A nanobody for nuclear transport factor 2

A leucine sits on a strand of nuclear transport factor 2, just past a glycine-rich loop, offering a binder both a greasy side chain and a backbone to hydrogen-bond with. Here it meets a nanobody. All structures and binding effects below are computed rather than measured, and could be mistaken.

The target, from Oligohymenophorea: MNPAQTIAQQFLQQYYQTLMTNKMGLIQFYTDASHMTYGGQQHDGLKQINEKLESLAFQKIVYKIDDMDVQPGALENSLFIFVTGQLQMDDAETYKFSQSFQILPNGQGGLYVHNDIFRLVY

The starting nanobody: QLQLVESGGGLVQAGGSLRLSCTASGSAFAMGWFRQGPGKEREFVASINLYLGSAYYADSVKGRFTISRDNAKNTLYLQMNSLKSEDTAVYYCAAWEGAFNLDENTHWGKGTRVTVSS

The predicted pose of the binder on its target:
């Protein structure tokens, strides 16, 4: 498996596991340079992203990834990741979702989520 | 638990060289060096990403320091040339077990002291 696919699989496992077990821990994947679009609304930088995560009013969430696509980005050592799947909050009905990520080097040997676009699909 | 052991620190005259070593007990996604000078906060020095193969340097050390790794020995090196008094610090090895700098995935060594005399 090439490095891009390995990184993407590790990221998705960590990201969604963190979402299900420690939602506020997701902030560690982002920096002040990050942009999150959630259902069409923009949240830029750590403060706004943290506020958005806090606003998600569920006690329990379950995810199932149906498909994942990974591409190298135009910037050196960057990735684009596209996910489709299903989610269920607090035993409510199951919704389909799509989520896109751009992953960039953080300048210190690690990576971070630079772009995050999430939408439910009805 | 990932363990990191640094060595190679010491006293050296300005303009001299030292090589620091850090041996890791297990696998890492990235490894690097930070330093803390007298009365200062810990600052980034250099790192190497073991999956992407890229190296990163703080501006203050570019051209003088070189980071490298011996995969067979699981050992990270920092070659420090043209040392200046401002390089005086405790140097800490760091390792990240994953691509993202999650607190649970970050490990630190105990540090090795470098003193640069004028």
């Amino acid at each position: 498996m090439n490095p891009a696919q390995t990184i993407a699989q590790q990221f998705l496992q960590q990201y969604y596991q963190t979402l299900m077990t420690n939602k506020m821990g997701l902030i560690q994947f982002y920096t002040d340079a990050s942009h999150m679009t959630y259902g069409g609304q923009q949240h830029d930088g750590l403060k706004q992203i943290n506020e958005k995560l806090e606003s998600l009013a569920f006690q329990k969430i379950v995810y199932k990834i149906d498909d994942m696509d990974v591409q190298p980005g135009a910037l050196e050592n960057s990735l684009f990741i596209f996910v489709t799947g299903q989610l269920q909050m607090d035993d409510a009905e199951t919704y389909k979702f799509s989520q896109s990520f751009q992953i960039l080097p953080n300048g210190q040997g690690g990576l971070y989520v630079h772009n995050d676009i999430f939408r439910l699909v009805y | 638990q990932l363990q990191l052991v640094e060595s190679g620190g010491g006293l050296v005259q300005a303009g001299g060289s030292l090589r620091l070593s850090c041996t890791a007990s297990g696998s890492a996604f990235a490894m690097g060096w930070f330093r803390q000078g007298p009365g200062k906060e810990r600052e980034f020095v250099a790192s190497i990403n073991l999956y992407l193969g890229s190296a990163y340097y703080a501006d203050s050390v570019k051209g003088r320091f070189t980071i490298s790794r011996d995969n067979a020995k699981n050992t990270l090196y920092l070659q420090m040339n043209s040392l200046k008094s401002e390089d005086t610090a405790v140097y800490y090895c760091a390792a990240w077990e994953g691509a993202f700098n999650l607190d649970e995935n970050t490990h630190w060594g105990k540090g090795t002291r470098v003193t640069v005399s004028s």

Numbering is sequential along each chain, not by antibody convention. Substitutions are always in the binder, and the residues they touch are the target's. Each trial is compared with the reference, the best design so far, and its substitutions are kept only if it improves on that design.

Trial 1 changes alanine 99 to isoleucine and aspartate 103 to glutamate. Ala99 rests on Leu111, bonded backbone to backbone, while Asp103 has a backbone hydrogen bond with Gln28. With these substitutions, contact with the target should weaken. No reliable pose emerges; a branched side chain may crowd the backbone pairing.

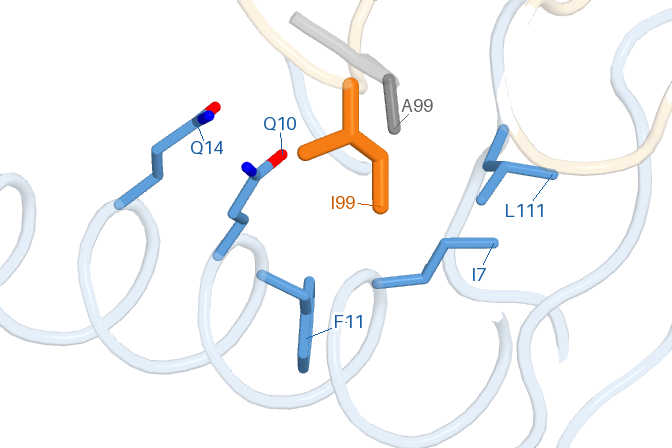
Alanine 99 to isoleucine, with the old side chain gray, the new one orange, and target residues including Phe11 and Leu111 blue. The close-ups each come from a single predicted structure, whose polar contacts are dashed; a bond that most other predictions lack is treated as absent in the text.

Trial 2 changes serine 47 to asparagine and asparagine 105 to histidine. Ser47 hydrogen-bonds to the backbone of Gln108 and Gly109, and Asn105 grazes Gln14. The predicted effect on binding is strongly negative. The new contacts are uncertain, but asparagine may be too long to sit so near the loop.

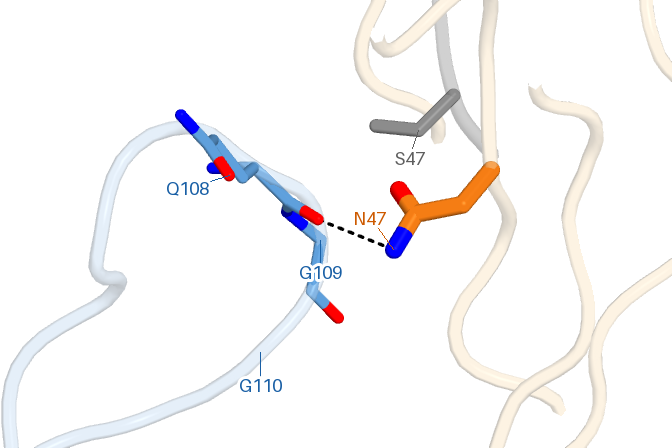
Serine 47 to asparagine, beside target Gln108, Gly109 and Gly110.

Trial 3 changes leucine 52 to isoleucine and phenylalanine 100 to tryptophan. Leu52 leans on Ile7 and Asn77, while Phe100 nestles among Phe11, Phe29, Ile103, Leu111 and Tyr112. Against the reference, the pair is predicted to make a much poorer binder. It finds no settled pose, perhaps because tryptophan overfills that hydrophobic pocket.

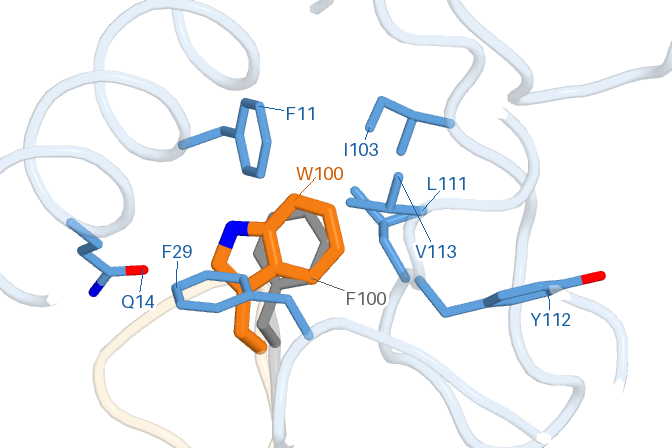
Phenylalanine 100 to tryptophan, among target Phe11, Phe29 and Leu111.

Trial 4 changes alanine 30, which brushes Gly109, to asparagine, and the pocket's occupant, phenylalanine 100, to glutamate. The variant's modelled binding falls far short of the reference. Its placement is unclear, but burying a charge among aromatic rings is probably costly.

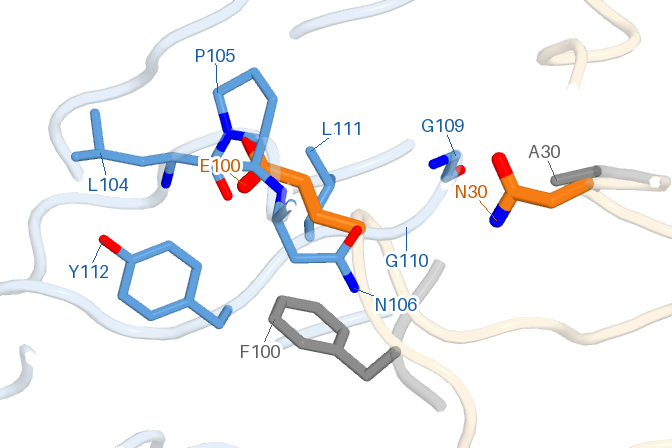
Phenylalanine 100 to glutamate and alanine 30 to asparagine, overlaid on the earlier pose near target Gly109 and Leu111.

Trial 5 changes alanine 30 to lysine and asparagine 49 to histidine. Both sit by Gly109, with Asn49 hydrogen-bonding to its backbone. Here, predicted binding worsens sharply. No dependable contacts can be read, though a long, charged lysine may fit badly beside the loop.

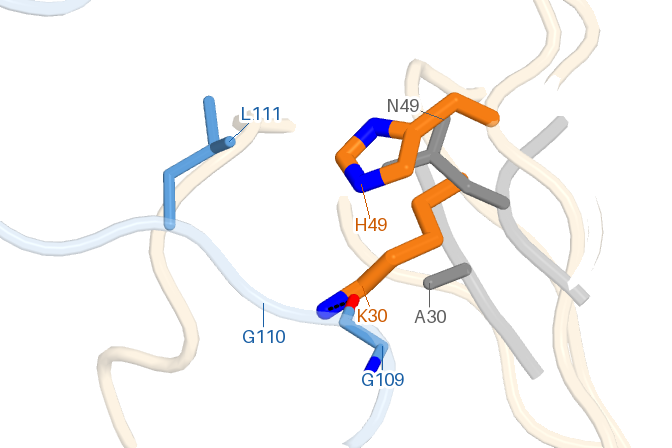
Alanine 30 to lysine and asparagine 49 to histidine, near target Gly109, Gly110 and Leu111.

Trial 6 changes serine 47 to tyrosine and tyrosine 56 to threonine. Ser47 bonds to the loop backbone, and Tyr56 lies across Gly107 and Gly109. Computed binding comes out far weaker than for the reference. The pose is unresolved; plausibly, one ring is added where space is tight and another removed where it covers the target.

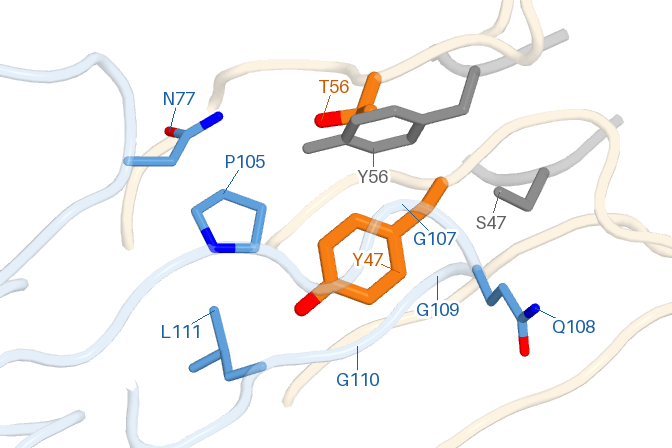
Serine 47 to tyrosine and tyrosine 56 to threonine, along target Gly107 to Leu111.

Trial 7 changes leucine 52 to asparagine and leucine 102 to methionine. Leu52 touches Ile7 and Asn77, and Leu102 sits against the helical residues Gln14, Gln28 and Phe29. With both applied, contact with the target should weaken greatly. There is no trustworthy pose to explain why, or to show which substitution matters.

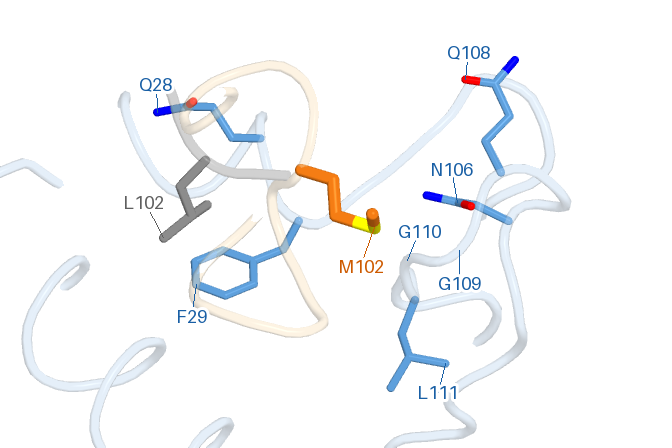
Leucine 102 to methionine, overlaid on the earlier pose near target Gln28 and Phe29.

Trial 8 changes phenylalanine 100 to threonine and leucine 102 to arginine. Both original side chains press on the target's Phe29. The expected effect on binding is heavily negative. The variant has no clear placement, and polar groups probably suit this aromatic patch poorly.

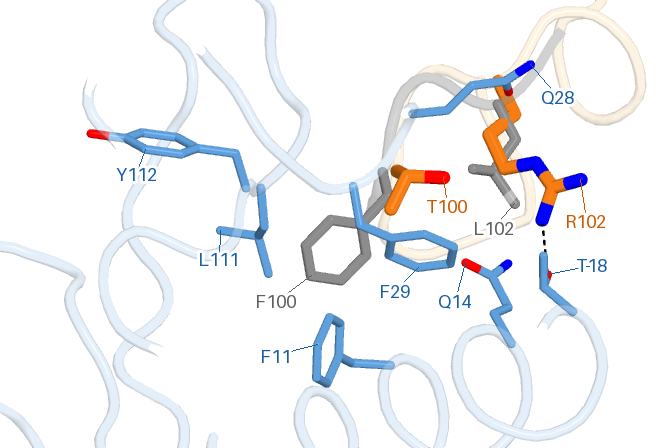
Phenylalanine 100 to threonine and leucine 102 to arginine, near target Phe11, Gln28 and Phe29.

Trial 9 changes asparagine 49, bonded to Gly109, to serine, and phenylalanine 100, in the pocket, to tyrosine. This is predicted to leave a poorer binder than the reference. The contacts are uncertain, but tyrosine's hydroxyl may lack a partner in the pocket.

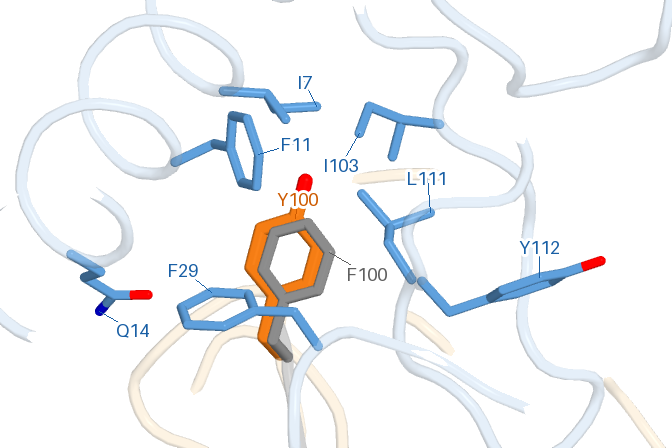
Phenylalanine 100 to tyrosine, among target Phe11, Phe29 and Ile103.

Trial 10 changes serine 47 to glutamine and leucine 52 to asparagine. The serine holds the loop backbone, and the leucine meets Ile7 and Asn77. In predicted binding, the variant badly underperforms the reference. No firm pose results, and extra length at position 47 is again a possible cause.

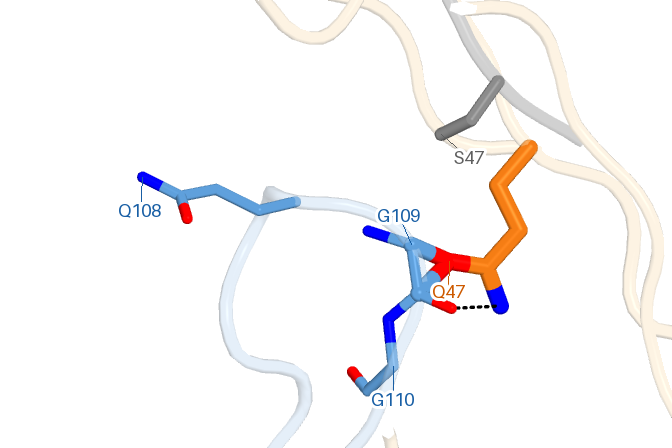
Serine 47 to glutamine, beside target Gln108, Gly109 and Gly110.

Trial 11 changes alanine 55, which has no lasting contact, to threonine, and leucine 102, against Gln14, Gln28 and Phe29, to aspartate. For this pair, modelled binding worsens greatly. The geometry is unsettled, but a short, charged aspartate seems a poor replacement for leucine's nonpolar surface.

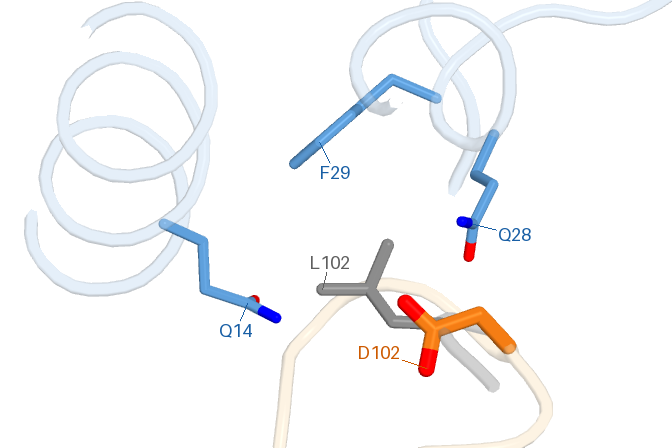
Leucine 102 to aspartate, near target Gln14, Gln28 and Phe29.

Trial 12 changes serine 54, which skims Asn77, to glutamine, and leucine 102, on that same helical patch, to glutamine. Predicted binding comes out weaker than for the reference. No convincing pose appears. The milder loss than in trial 11 could mean that a neutral amide is easier to accommodate than a charge.

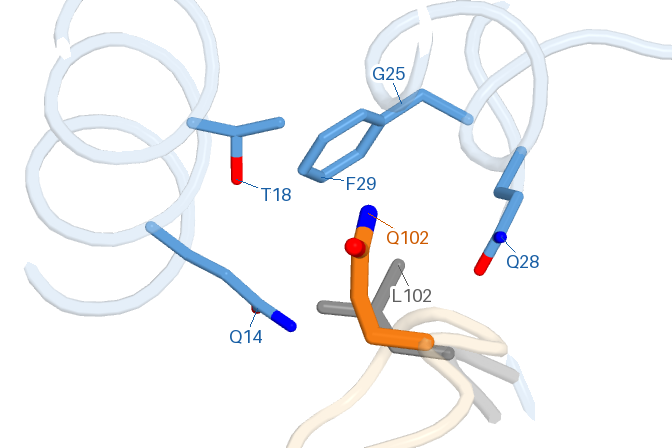
Leucine 102 to glutamine, near target Gln14, Thr18, Gln28 and Phe29.

Trial 13 changes tyrosine 51 to glutamate and leucine 52 to alanine. Tyr51 just reaches Pro3 and Thr6, while Leu52 rests on Ile7 and Asn77. With these substitutions, binding should strengthen, and the variant becomes the reference. Neither new residue makes a steady contact, and hydrogen bonds from binder Ser47 to Gly109 and binder Asn101 to Asn106 disappear. The contacts do not explain the gain.

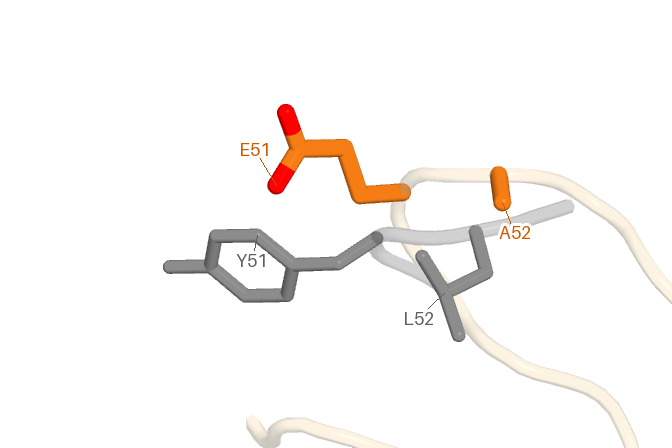
Tyrosine 51 to glutamate and leucine 52 to alanine, with the earlier binder overlaid on the variant's pose and no target residue near enough to draw.

Trial 14 changes glycine 98 to threonine and alanine 99 to isoleucine. Gly98 has no consistent partner, and Ala99 pairs with Leu111. The computed effect on binding is strongly negative. The pose is doubtful; neighbouring branched residues may distort the backbone that meets Leu111.

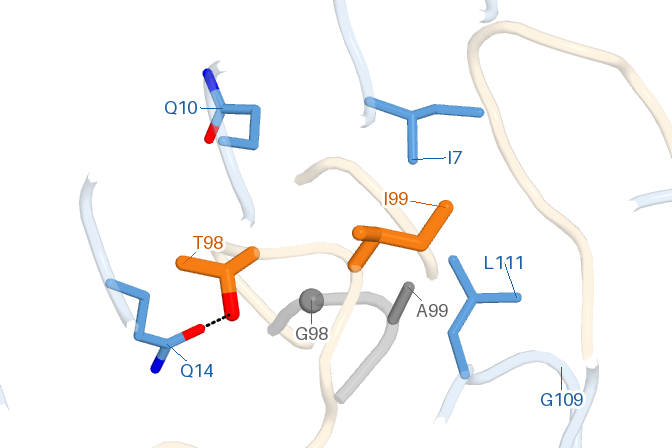
Glycine 98 to threonine and alanine 99 to isoleucine, near target Gln10, Gln14 and Leu111.

Trial 15 changes serine 47 to valine and aspartate 103 to threonine. Ser47 now bonds to the Gln108 backbone, while Asp103 touches Gln28 and keeps its backbone hydrogen bond there. The pair is predicted to make a much poorer binder than the reference. No reliable contacts emerge, but valine's lack of a hydroxyl for the loop may contribute.

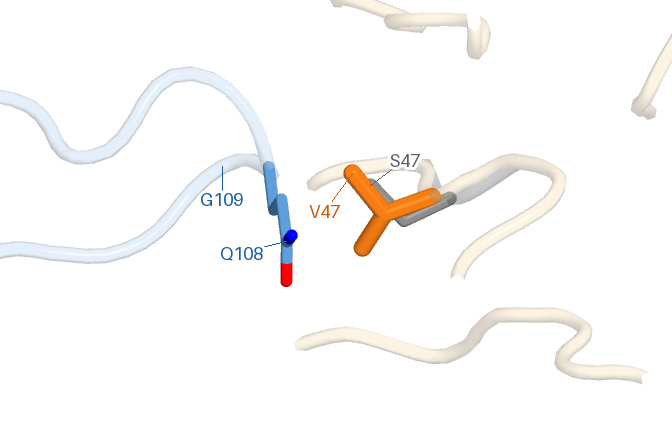
Serine 47 to valine, overlaid on the earlier pose beside target Gln108 and Gly109.

Trial 16 changes asparagine 49 to phenylalanine and phenylalanine 100 to valine. Asn49 has no steady contact in this reference, and Phe100 still occupies the pocket. The variant's predicted binding far outperforms the reference, and both substitutions are kept.

Phe49 now lies against Ile7 and Leu111. Val100 retains Phe11 and Phe29 and adds a backbone hydrogen bond with Gln14. The pose shifts: binder Phe29 reaches Gln10 and binder Phe44 gains Gly107 and Gly109, while binder Ser47 loses its bond to Gln108 and binder Tyr56 leaves Gly107 and Gln108. A smaller hydrophobic residue at 100 may let the nanobody reseat while the new ring covers Leu111, though neither substitution is tested alone.

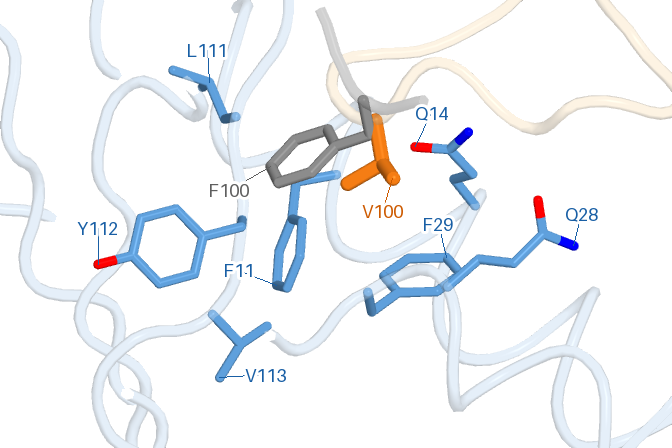
Phenylalanine 100 to valine, near target Phe11, Gln14 and Phe29.

Trial 17 changes tyrosine 56 to threonine and tryptophan 96 to tyrosine. Tyr56 now spans Asn77, Pro105 and Leu111, and Trp96 rests on Gly109. Modelled binding comes out far weaker than for the reference. Thr56 hydrogen-bonds to Asn77, while Tyr96 keeps Gly109 and bonds to the Gln108 backbone. The new hydrogen bonds apparently cannot repay the lost aromatic packing.

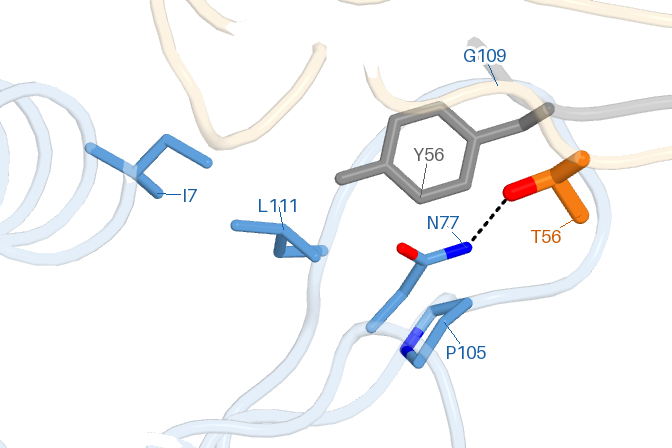
Tyrosine 56 to threonine, near target Asn77, Pro105 and Leu111.

The best design is that of trial 16, carrying Glu51, Ala52, Phe49 and Val100. It is predicted to bind far better than the start, with a confidently modelled interface in which Glu51 touches Thr6, Ala52 meets Pro3, Thr6 and Ile7, and Ser47 again bonds to the Gly109 backbone.

Its sequence: QLQLVESGGGLVQAGGSLRLSCTASGSAFAMGWFRQGPGKEREFVASIFLEAGSAYYADSVKGRFTISRDNAKNTLYLQMNSLKSEDTAVYYCAAWEGAVNLDENTHWGKGTRVTVSS

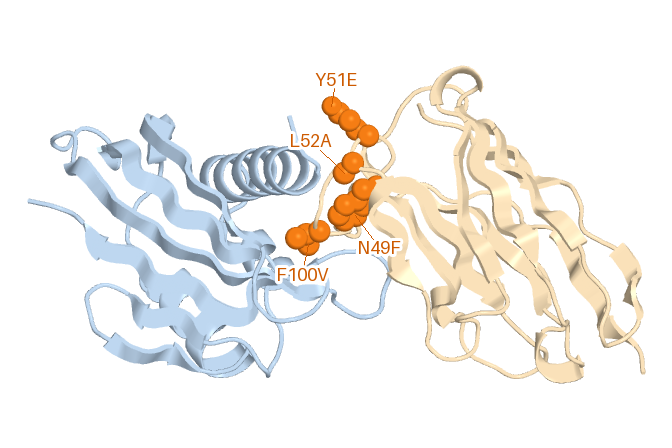
The whole final complex, with the target pale blue, the binder pale orange, and side chains that differ from the start as orange spheres.

The predictions favor a binder that surrounds the target's Leu111 with nonpolar surface: aromatic rings at binder positions 49 and 56, and a small alanine at 99 whose backbone pairs with the leucine's. Toward the target's Phe11 and Phe29, they favor a compact hydrophobic residue at 100, at least alongside Phe49, with leucine next to it at 102. The glycine-rich loop suits a small hydrogen-bond donor at 47, supported by binder Phe44, Trp96 and Asn101, while alanine at 52 fits against the first helix.

Since every trial pairs substitutions, the warnings are inferences. The predictions lean against anything larger than serine at 47, isoleucine at 99, polar or oversized side chains at 100, replacing leucine at 102, and trading the ring at 56 for a hydrogen bond.